Scientist: The target is a thioredoxin domain-containing protein from a viral metagenome: MPQPIIEDTISLQAFLDLLKTNQGLIILKFGAEWCGPCKKIEQQVYAGFNQMPMNVQPIIVDVDDSFELYAFLKSKKMVKSIPTLLCYEKGNVSYVPDHVVVGANVDEINTFFQECFNKAKDLLH

The starting binder is a nanobody, numbered sequentially along its chain: QVQLQESGGGLVQPGGSLRLSCAASGRIFDIIYSSWFRQAPGKEREFVATAILIRDKTFYADSVQGRFTVSRDNAKNTVYLQMNSLKPEDTAVYYCAIDLLSDDFATLEYWGQGTQVTVSS

Backbone model:
Amino acid sequence: MPQPIIEDTISLQAFLDLLKTNQGLIILKFGAEWCGPCKKIEQQVYAGFNQMPMNVQPIIVDVDDSFELYAFLKSKKMVKSIPTLLCYEKGNVSYVPDHVVVGANVDEINTFFQECFNKAKDLLH
Amino acid sequence: QVQLQESGGGLVQPGGSLRLSCAASGRIFDIIYSSWFRQAPGKEREFVATAILIRDKTFYADSVQGRFTVSRDNAKNTVYLQMNSLKPEDTAVYYCAIDLLSDDFATLEYWGQGTQVTVSS
């Protein structure tokens, strides 16, 4: 079972602080209530998160509520559209993600979660 | 395609006020955010304030909460930043930005050229 999903508003500084204490992976999903494609993948994303090992911290970022974090990552071109999922591995304290999937393609999202699962398992050992 | 023009910057004493304007022109459609950012010399650009138009809400950085107010005149496609109780720490180039919703739900981001605000005695 992964860490509880963070869905509350998250600041840029809180995100950077989480990177410093990351015990495995931090995975963020960027979306919004007005985003139809985000809604289409919602159940797939929750299922993917819930399958992750205990060293994974999932975060759901509503770009309207966590605008500061979203705007920073967008200004750095780390997030260009929604939905987007970003993965940060233990040891990465920068805003540059280790894994990315963009859009609502089911197969690409499955591949992203499989890659994250494999990496998280490797980091447990 | 879309041009943003900031105005209203200048030199002001501590405790003073300025009102910045950002006028948008060009092919404007489906604005979801109208935002202000600032950048002091030698520092990263930082968020200041946004009007979240799709949710009819505003959001402010902690450092300006209670002192700055963002507002909008939809008829003029203009967003304003009213800056009160200015401090030397507010000295920066202020940029406006808008985000548009595209057909494929990728947001589009446009930036102005910036306007200098200097707060000193």

Colleague: All structures and effects on binding here are computed rather than measured.

Scientist: What does p.Tyr33Phe+p.Arg55Trp do in the binder's CDR1 and CDR2?

Colleague: Predicted binding is reduced, so the starting design remains the current lead. Tyr33 hydrogen-bonds to target Asp64 and rests against target Phe67, while Arg55 forms salt bridges with target Asp64 and Asp65. The variant has no reliable pose. Removing both a hydroxyl and a positive charge probably suits this acidic patch poorly.

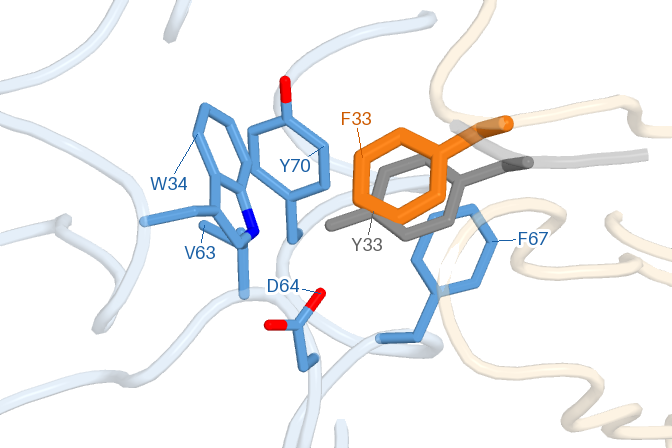
The p.Tyr33Phe site, with the old side chain gray, the new one orange, and target residues, including Asp64 and Phe67, blue. Throughout, dashed lines are the polar contacts of just the one model drawn; the text counts only contacts that most of the models share.

Scientist: What about p.Phe105Val in CDR3?

Colleague: Predicted affinity increases greatly, and this becomes the current lead. Phe105 lies against target Pro37, whereas Val105 makes a backbone-to-backbone hydrogen bond with target Ala104. Framework Phe37 and Glu44 gain contacts with target Lys74 and Tyr95 respectively, though some packing elsewhere goes. Smaller, beta-branched valine may help the loop extend along the target's backbone.

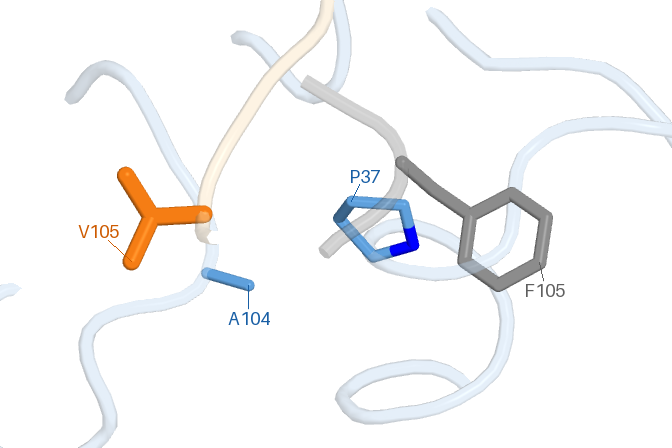
The p.Phe105Val site near target Pro37 and Ala104, with the old binder laid onto the new pose.

Scientist: And p.Asp104Trp+p.Thr107Leu, in the same loop?

Colleague: That is a much poorer predicted binder. Asp104 only grazes target Pro37 and Lys40, but Thr107 packs against target Trp34 and Ile82, bonding to the latter's backbone through both its own backbone and its hydroxyl. The variant cannot be placed confidently. Leucine's lack of a hydroxyl or tryptophan's bulk could be responsible.

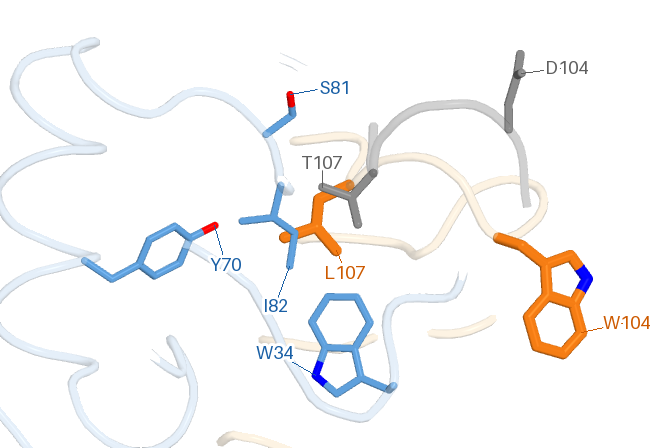
The p.Asp104Trp+p.Thr107Leu substitutions with target Trp34, Tyr70, Ser81 and Ile82.

Scientist: How does p.Ile54Phe+p.Ala106Asn fare?

Colleague: Predicted affinity decreases sharply. In CDR2, Phe54 meets target Trp34 as isoleucine does. In CDR3, Ala106 lightly touches target Pro37, Ser81, Ile82, Pro83 and Gly103, while Asn106 brushes only Trp34 and Ser81. The pose shifts, and binder Tyr33 and Phe37 lose contacts with the target helix spanning Tyr70 to Ser75. The larger side chains may force that movement.

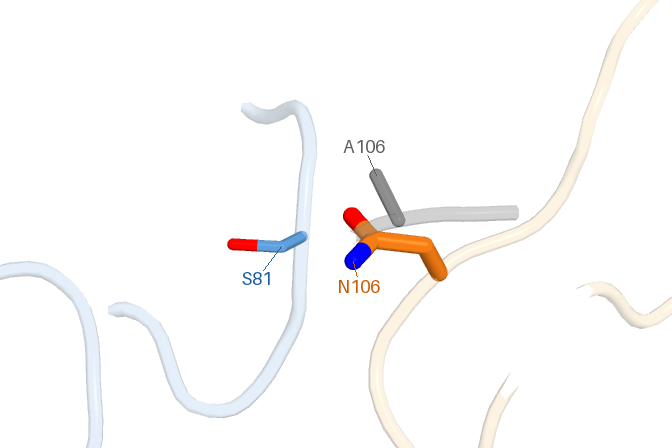
The p.Ala106Asn site near target Ser81, with the old binder laid onto the new pose.

Scientist: What comes of p.Ile32Leu+p.Ser102Asn, in CDR1 and CDR3?

Colleague: Predicted binding is greatly reduced. Leu32 keeps isoleucine's contact with target Trp34, and Asn102 loses serine's faint touch on target Pro37. Binder Leu101 also leaves Trp34, and framework Arg45 loses a hydrogen bond to target Ser75. Other contacts form, however, so the size of the drop is not well explained.

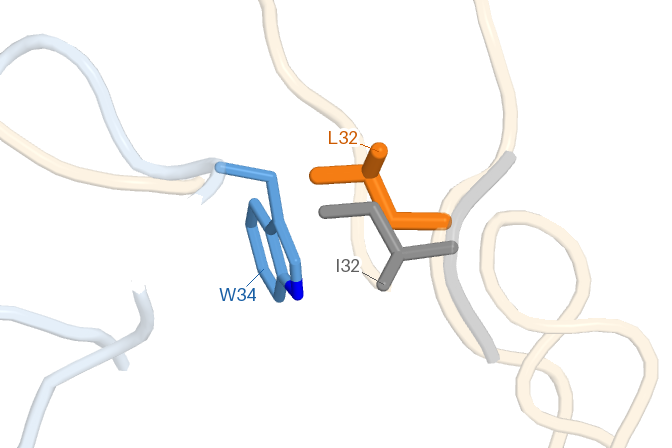
The p.Ile32Leu substitution beside target Trp34.

Scientist: What happens with p.Arg55Asp+p.Val105Leu?

Colleague: It is a far poorer predicted binder, with no dependable pose. In the current lead, Arg55 pairs with target Asp64, and Val105 bonds to the backbone of target Ala104. Aspartate would bring like charges together, and leucine might disturb the backbone pairing, but their effects cannot be separated.

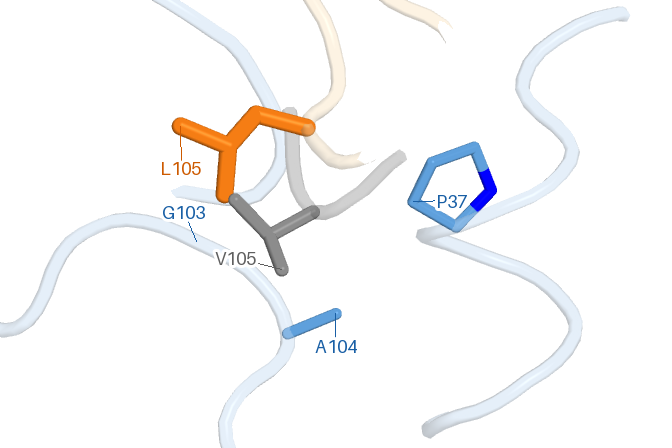
The p.Val105Leu substitution with target Pro37, Gly103 and Ala104.

Scientist: And p.Asp99Ser alone, in CDR3?

Colleague: Predicted binding is essentially unchanged, and the current lead stays. The salt bridge from Asp99 to target Lys74 becomes a hydrogen bond from serine. A neutral polar partner therefore seems adequate here, although new packing elsewhere, including binder Tyr33 against target Trp34, may compensate.

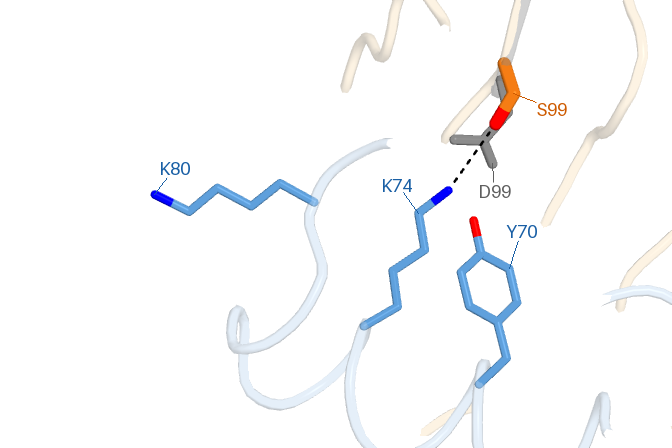
The p.Asp99Ser substitution with target Tyr70, Lys74 and Lys80.

Scientist: What is the effect of p.Ile32Val+p.Lys57Arg?

Colleague: Predicted binding is improved, and both substitutions are carried forward. Val32 still contacts target Trp34, and binder Tyr33 now joins it. In CDR2, neither Lys57 nor Arg57 touches the target consistently. The shorter valine may let its neighbour approach the tryptophan ring, but neither substitution is tested alone.

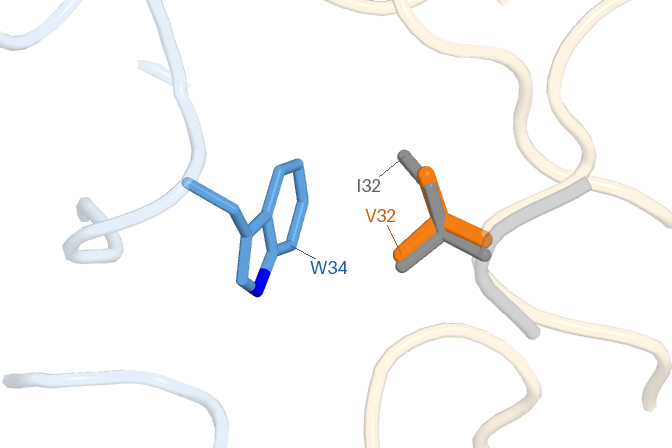
The p.Ile32Val substitution beside target Trp34.

Scientist: How about p.Ile31Thr+p.Thr107Val?

Colleague: Predicted affinity decreases steeply, and the variant's placement is uncertain. Ile31, in CDR1, has no lasting target contact. Valine resembles Thr107 in shape but lacks the hydroxyl that bonds to the backbone of target Ile82. That loss is the likelier cause, though an indirect effect from position 31 remains possible.

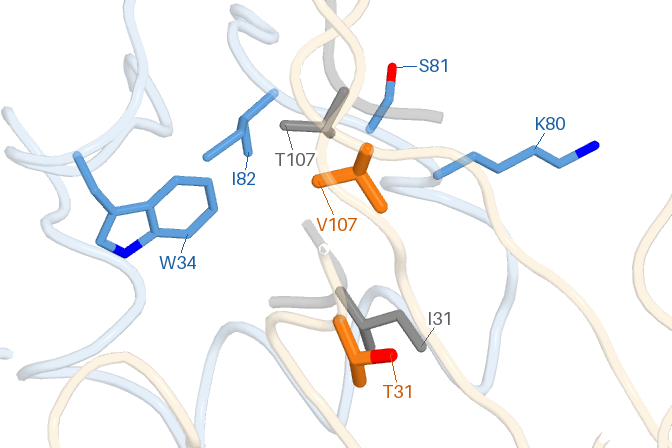
The p.Ile31Thr+p.Thr107Val substitutions with target Trp34, Lys80, Ser81 and Ile82.

Scientist: What does p.Ala106Tyr+p.Glu109Trp do in CDR3?

Colleague: It gives a much poorer predicted binder, without a trustworthy pose. Ala106 sits close to the target loops carrying Ser81 and Gly103, where tyrosine may not fit. Glu109 forms a salt bridge with target Lys74 and lies against target Lys80, and tryptophan cannot supply that complementary charge.

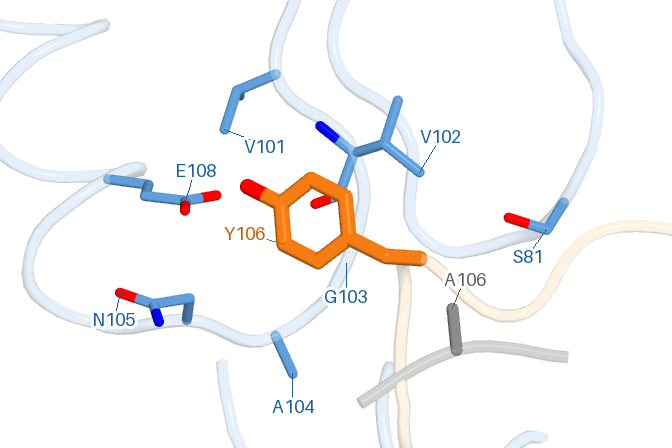
The p.Ala106Tyr site near target Ser81, Gly103 and Ala104, with the variant laid onto the earlier design's pose.

Scientist: And p.Asp99Glu+p.Leu101Ala, also in CDR3?

Colleague: This is a better predicted binder and becomes the current lead. Glu99 keeps the salt bridge to target Lys74 and adds packing and a hydrogen bond with target Tyr70, plausibly because its extra methylene extends its reach. Ala101 still touches target Trp34 despite being smaller than leucine. Either substitution, or both, could account for the gain.

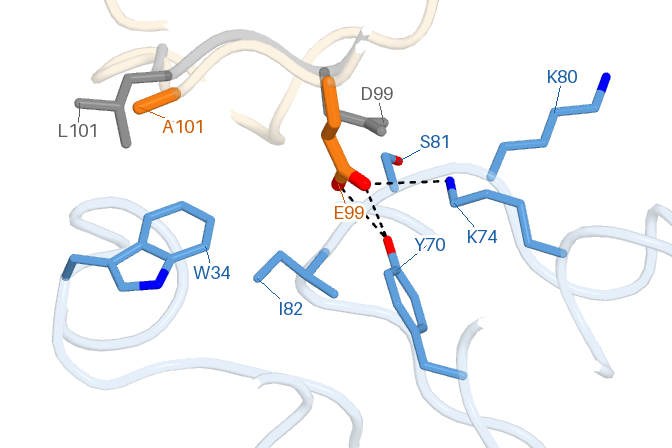
The p.Asp99Glu+p.Leu101Ala substitutions with target residues including Trp34, Tyr70 and Lys74.

Scientist: Where does p.Val105His+p.Thr107Val leave the design?

Colleague: Predicted binding is strongly reduced. His105 merely brushes target Pro37, without valine's backbone bond to target Ala104. Val107 preserves the packing against target Trp34 and Ile82 but loses threonine's hydrogen bonds to Ile82. Some framework hydrogen bonds go too. This suggests that nonpolar contact alone is not enough to anchor this stretch of CDR3.

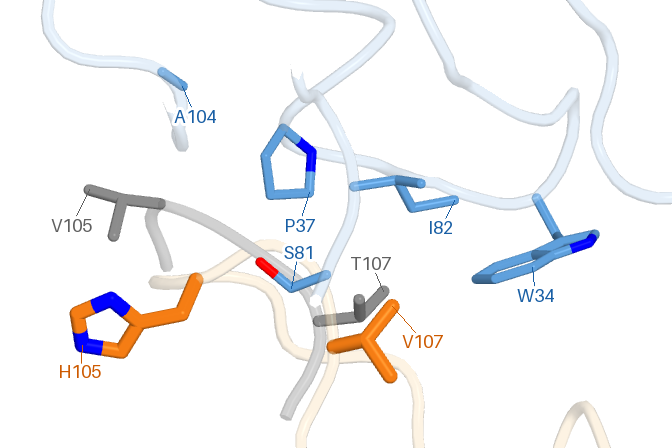
The p.Val105His+p.Thr107Val substitutions with target residues including Trp34, Pro37, Ile82 and Ala104.

Scientist: What about p.Val32Ala+p.Asp103Gly?

Colleague: Predicted affinity decreases. Ala32 still reaches target Trp34. In CDR3, the backbone hydrogen bond from Asp103 to target Lys40 passes to binder Asp104, leaving Gly103 just grazing target Pro37. Framework contacts with target Lys74 and Lys76 are also lost. Less nonpolar surface at 32, or a more flexible loop, might be the reason.

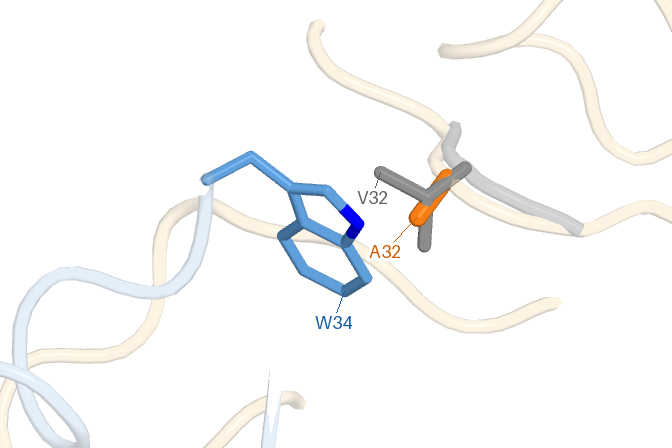
The p.Val32Ala substitution beside target Trp34.

Scientist: How does p.Tyr33His+p.Ala106Gly compare?

Colleague: It is a poorer predicted binder than the current lead. His33 retains tyrosine's hydrogen bond to target Asp64 and its packing with target Val63, Phe67 and Tyr70, but misses Trp34. Gly106, like alanine, makes only light contacts, and binder Arg55 loses its salt bridge to Asp64. The smaller ring and glycine's flexibility could each contribute.

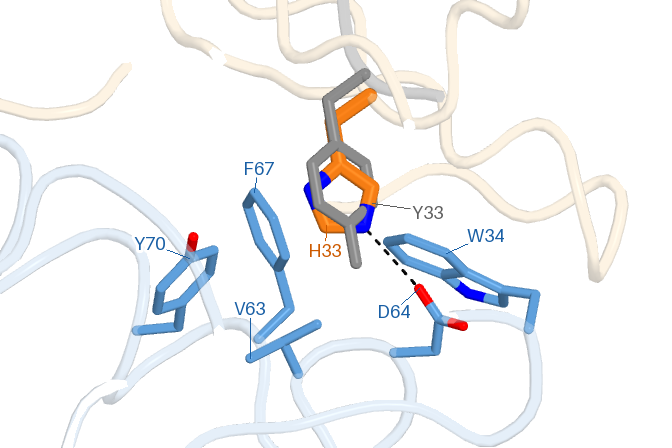
The p.Tyr33His substitution with target Trp34, Val63, Asp64, Phe67 and Tyr70.

Scientist: And p.Ser35Thr+p.Ala106Val, in CDR1 and CDR3?

Colleague: There is a large decrease in predicted affinity. Thr35 loses serine's slight contact with target Phe67, and framework Trp111 leaves target Lys74. Yet Val106 packs against target Ser81, Ile82 and Gly103, which alanine only skims. The contacts do not readily explain the drop, and closer packing at one site need not improve the whole interface.

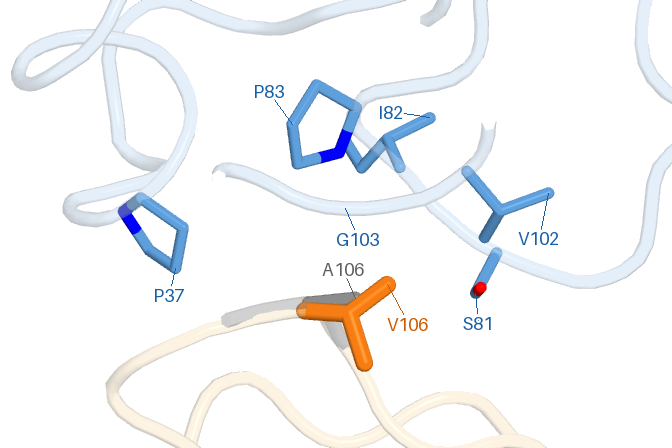
The p.Ala106Val substitution among target residues including Ser81, Ile82 and Gly103.

Scientist: What follows from p.Tyr33Leu+p.Phe59Tyr?

Colleague: Predicted binding is much reduced. Of tyrosine's target partners, Leu33 keeps only Phe67, giving up Trp34, Val63, Tyr70 and the bond to Asp64. In CDR2, Tyr59 stays against target Phe67 and trades phenylalanine's contact with target Glu68 for a hydrogen bond to the Asp64 backbone. Losing the broad aromatic ring at 33 seems the greater cost, though it is not isolated.

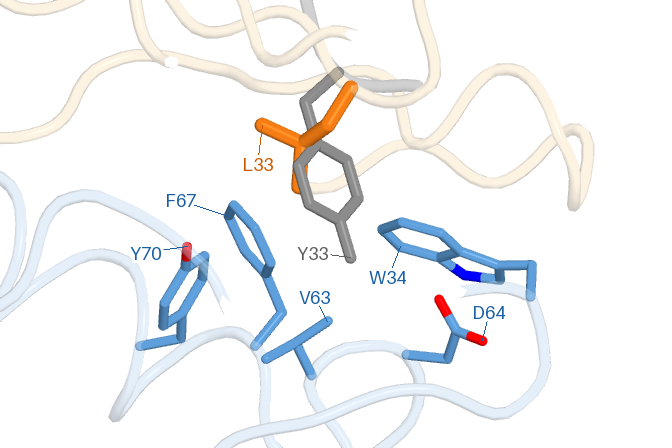
The p.Tyr33Leu substitution with target Trp34, Val63, Asp64, Phe67 and Tyr70.

Scientist: What does p.Ile54Tyr+p.Glu109Trp give?

Colleague: A poorer predicted binder. Tyr54 keeps the contact with target Trp34 and adds a hydrogen bond to target Glu33. Trp109 bonds to target Tyr70 and lies against Tyr70, Lys74 and Ser81, but glutamate's salt bridge to Lys74 is gone. Framework Arg45 also loses hydrogen bonds to target Ser75 and Lys76. These polar losses may outweigh the added aromatic contacts.

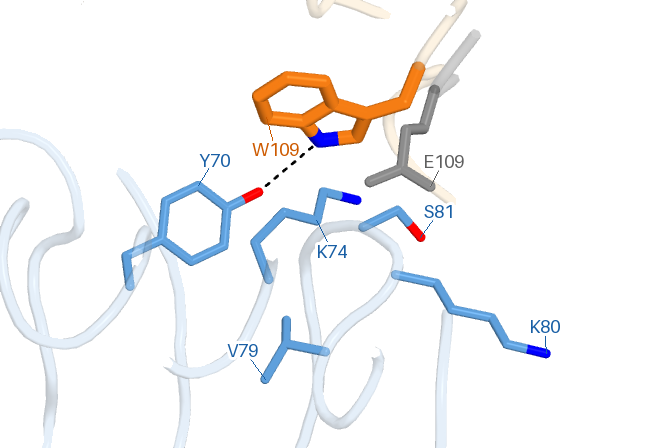
The p.Glu109Trp substitution with target residues including Tyr70, Lys74 and Ser81.

Scientist: Which design is best overall?

Colleague: The one carrying p.Ile32Val+p.Lys57Arg+p.Asp99Glu+p.Leu101Ala+p.Phe105Val. It is a far better predicted binder than the start, with a confidently modelled interface.

Its sequence is: QVQLQESGGGLVQPGGSLRLSCAASGRIFDIVYSSWFRQAPGKEREFVATAILIRDRTFYADSVQGRFTVSRDNAKNTVYLQMNSLKPEDTAVYYCAIELASDDVATLEYWGQGTQVTVSS

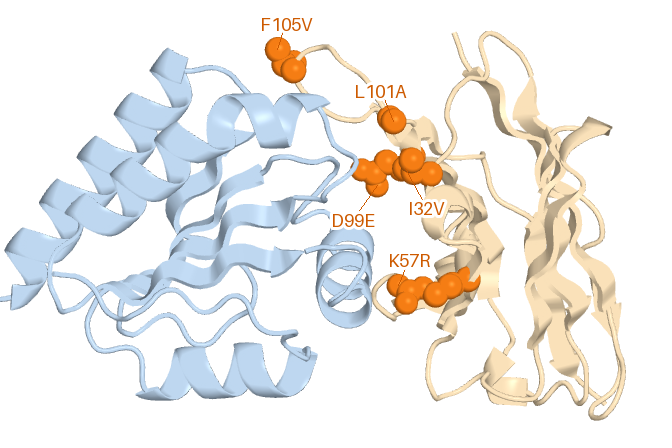
The whole final complex, with the target pale blue, the binder pale orange and the side chains that differ from the start as orange spheres.

Scientist: So what does this target want from a binder?

Colleague: The predictions favor a CDR3 that hydrogen-bonds to the target's loop backbone, with Val105 meeting target Ala104 and Thr107, hydroxyl included, meeting target Ile82. Valine at 105 is the only improvement isolated as a single substitution. Between them, alanine appears to suit position 106.

They also favor nonpolar cover for the target's aromatic residues. Binder Val32, Ile54 and Ala101 surround Trp34, binder Phe47, Ile52 and Phe59 meet Phe67, and binder Tyr33 spans both while bonding to target Asp64. Complementary charges flank this core: binder Arg55 faces target Glu33 and Asp64, binder Glu99 and Glu109 face target Lys74, and framework Glu44 faces target Lys76. Position 99 also tolerates serine in place of aspartate.

The predictions argue against larger residues at 105, replacing Tyr33 or Ala106, removing the hydroxyl at 107, and losing the charge at 55 or 109. Most of those cautions rest on paired substitutions, so the share belonging to each position remains an inference.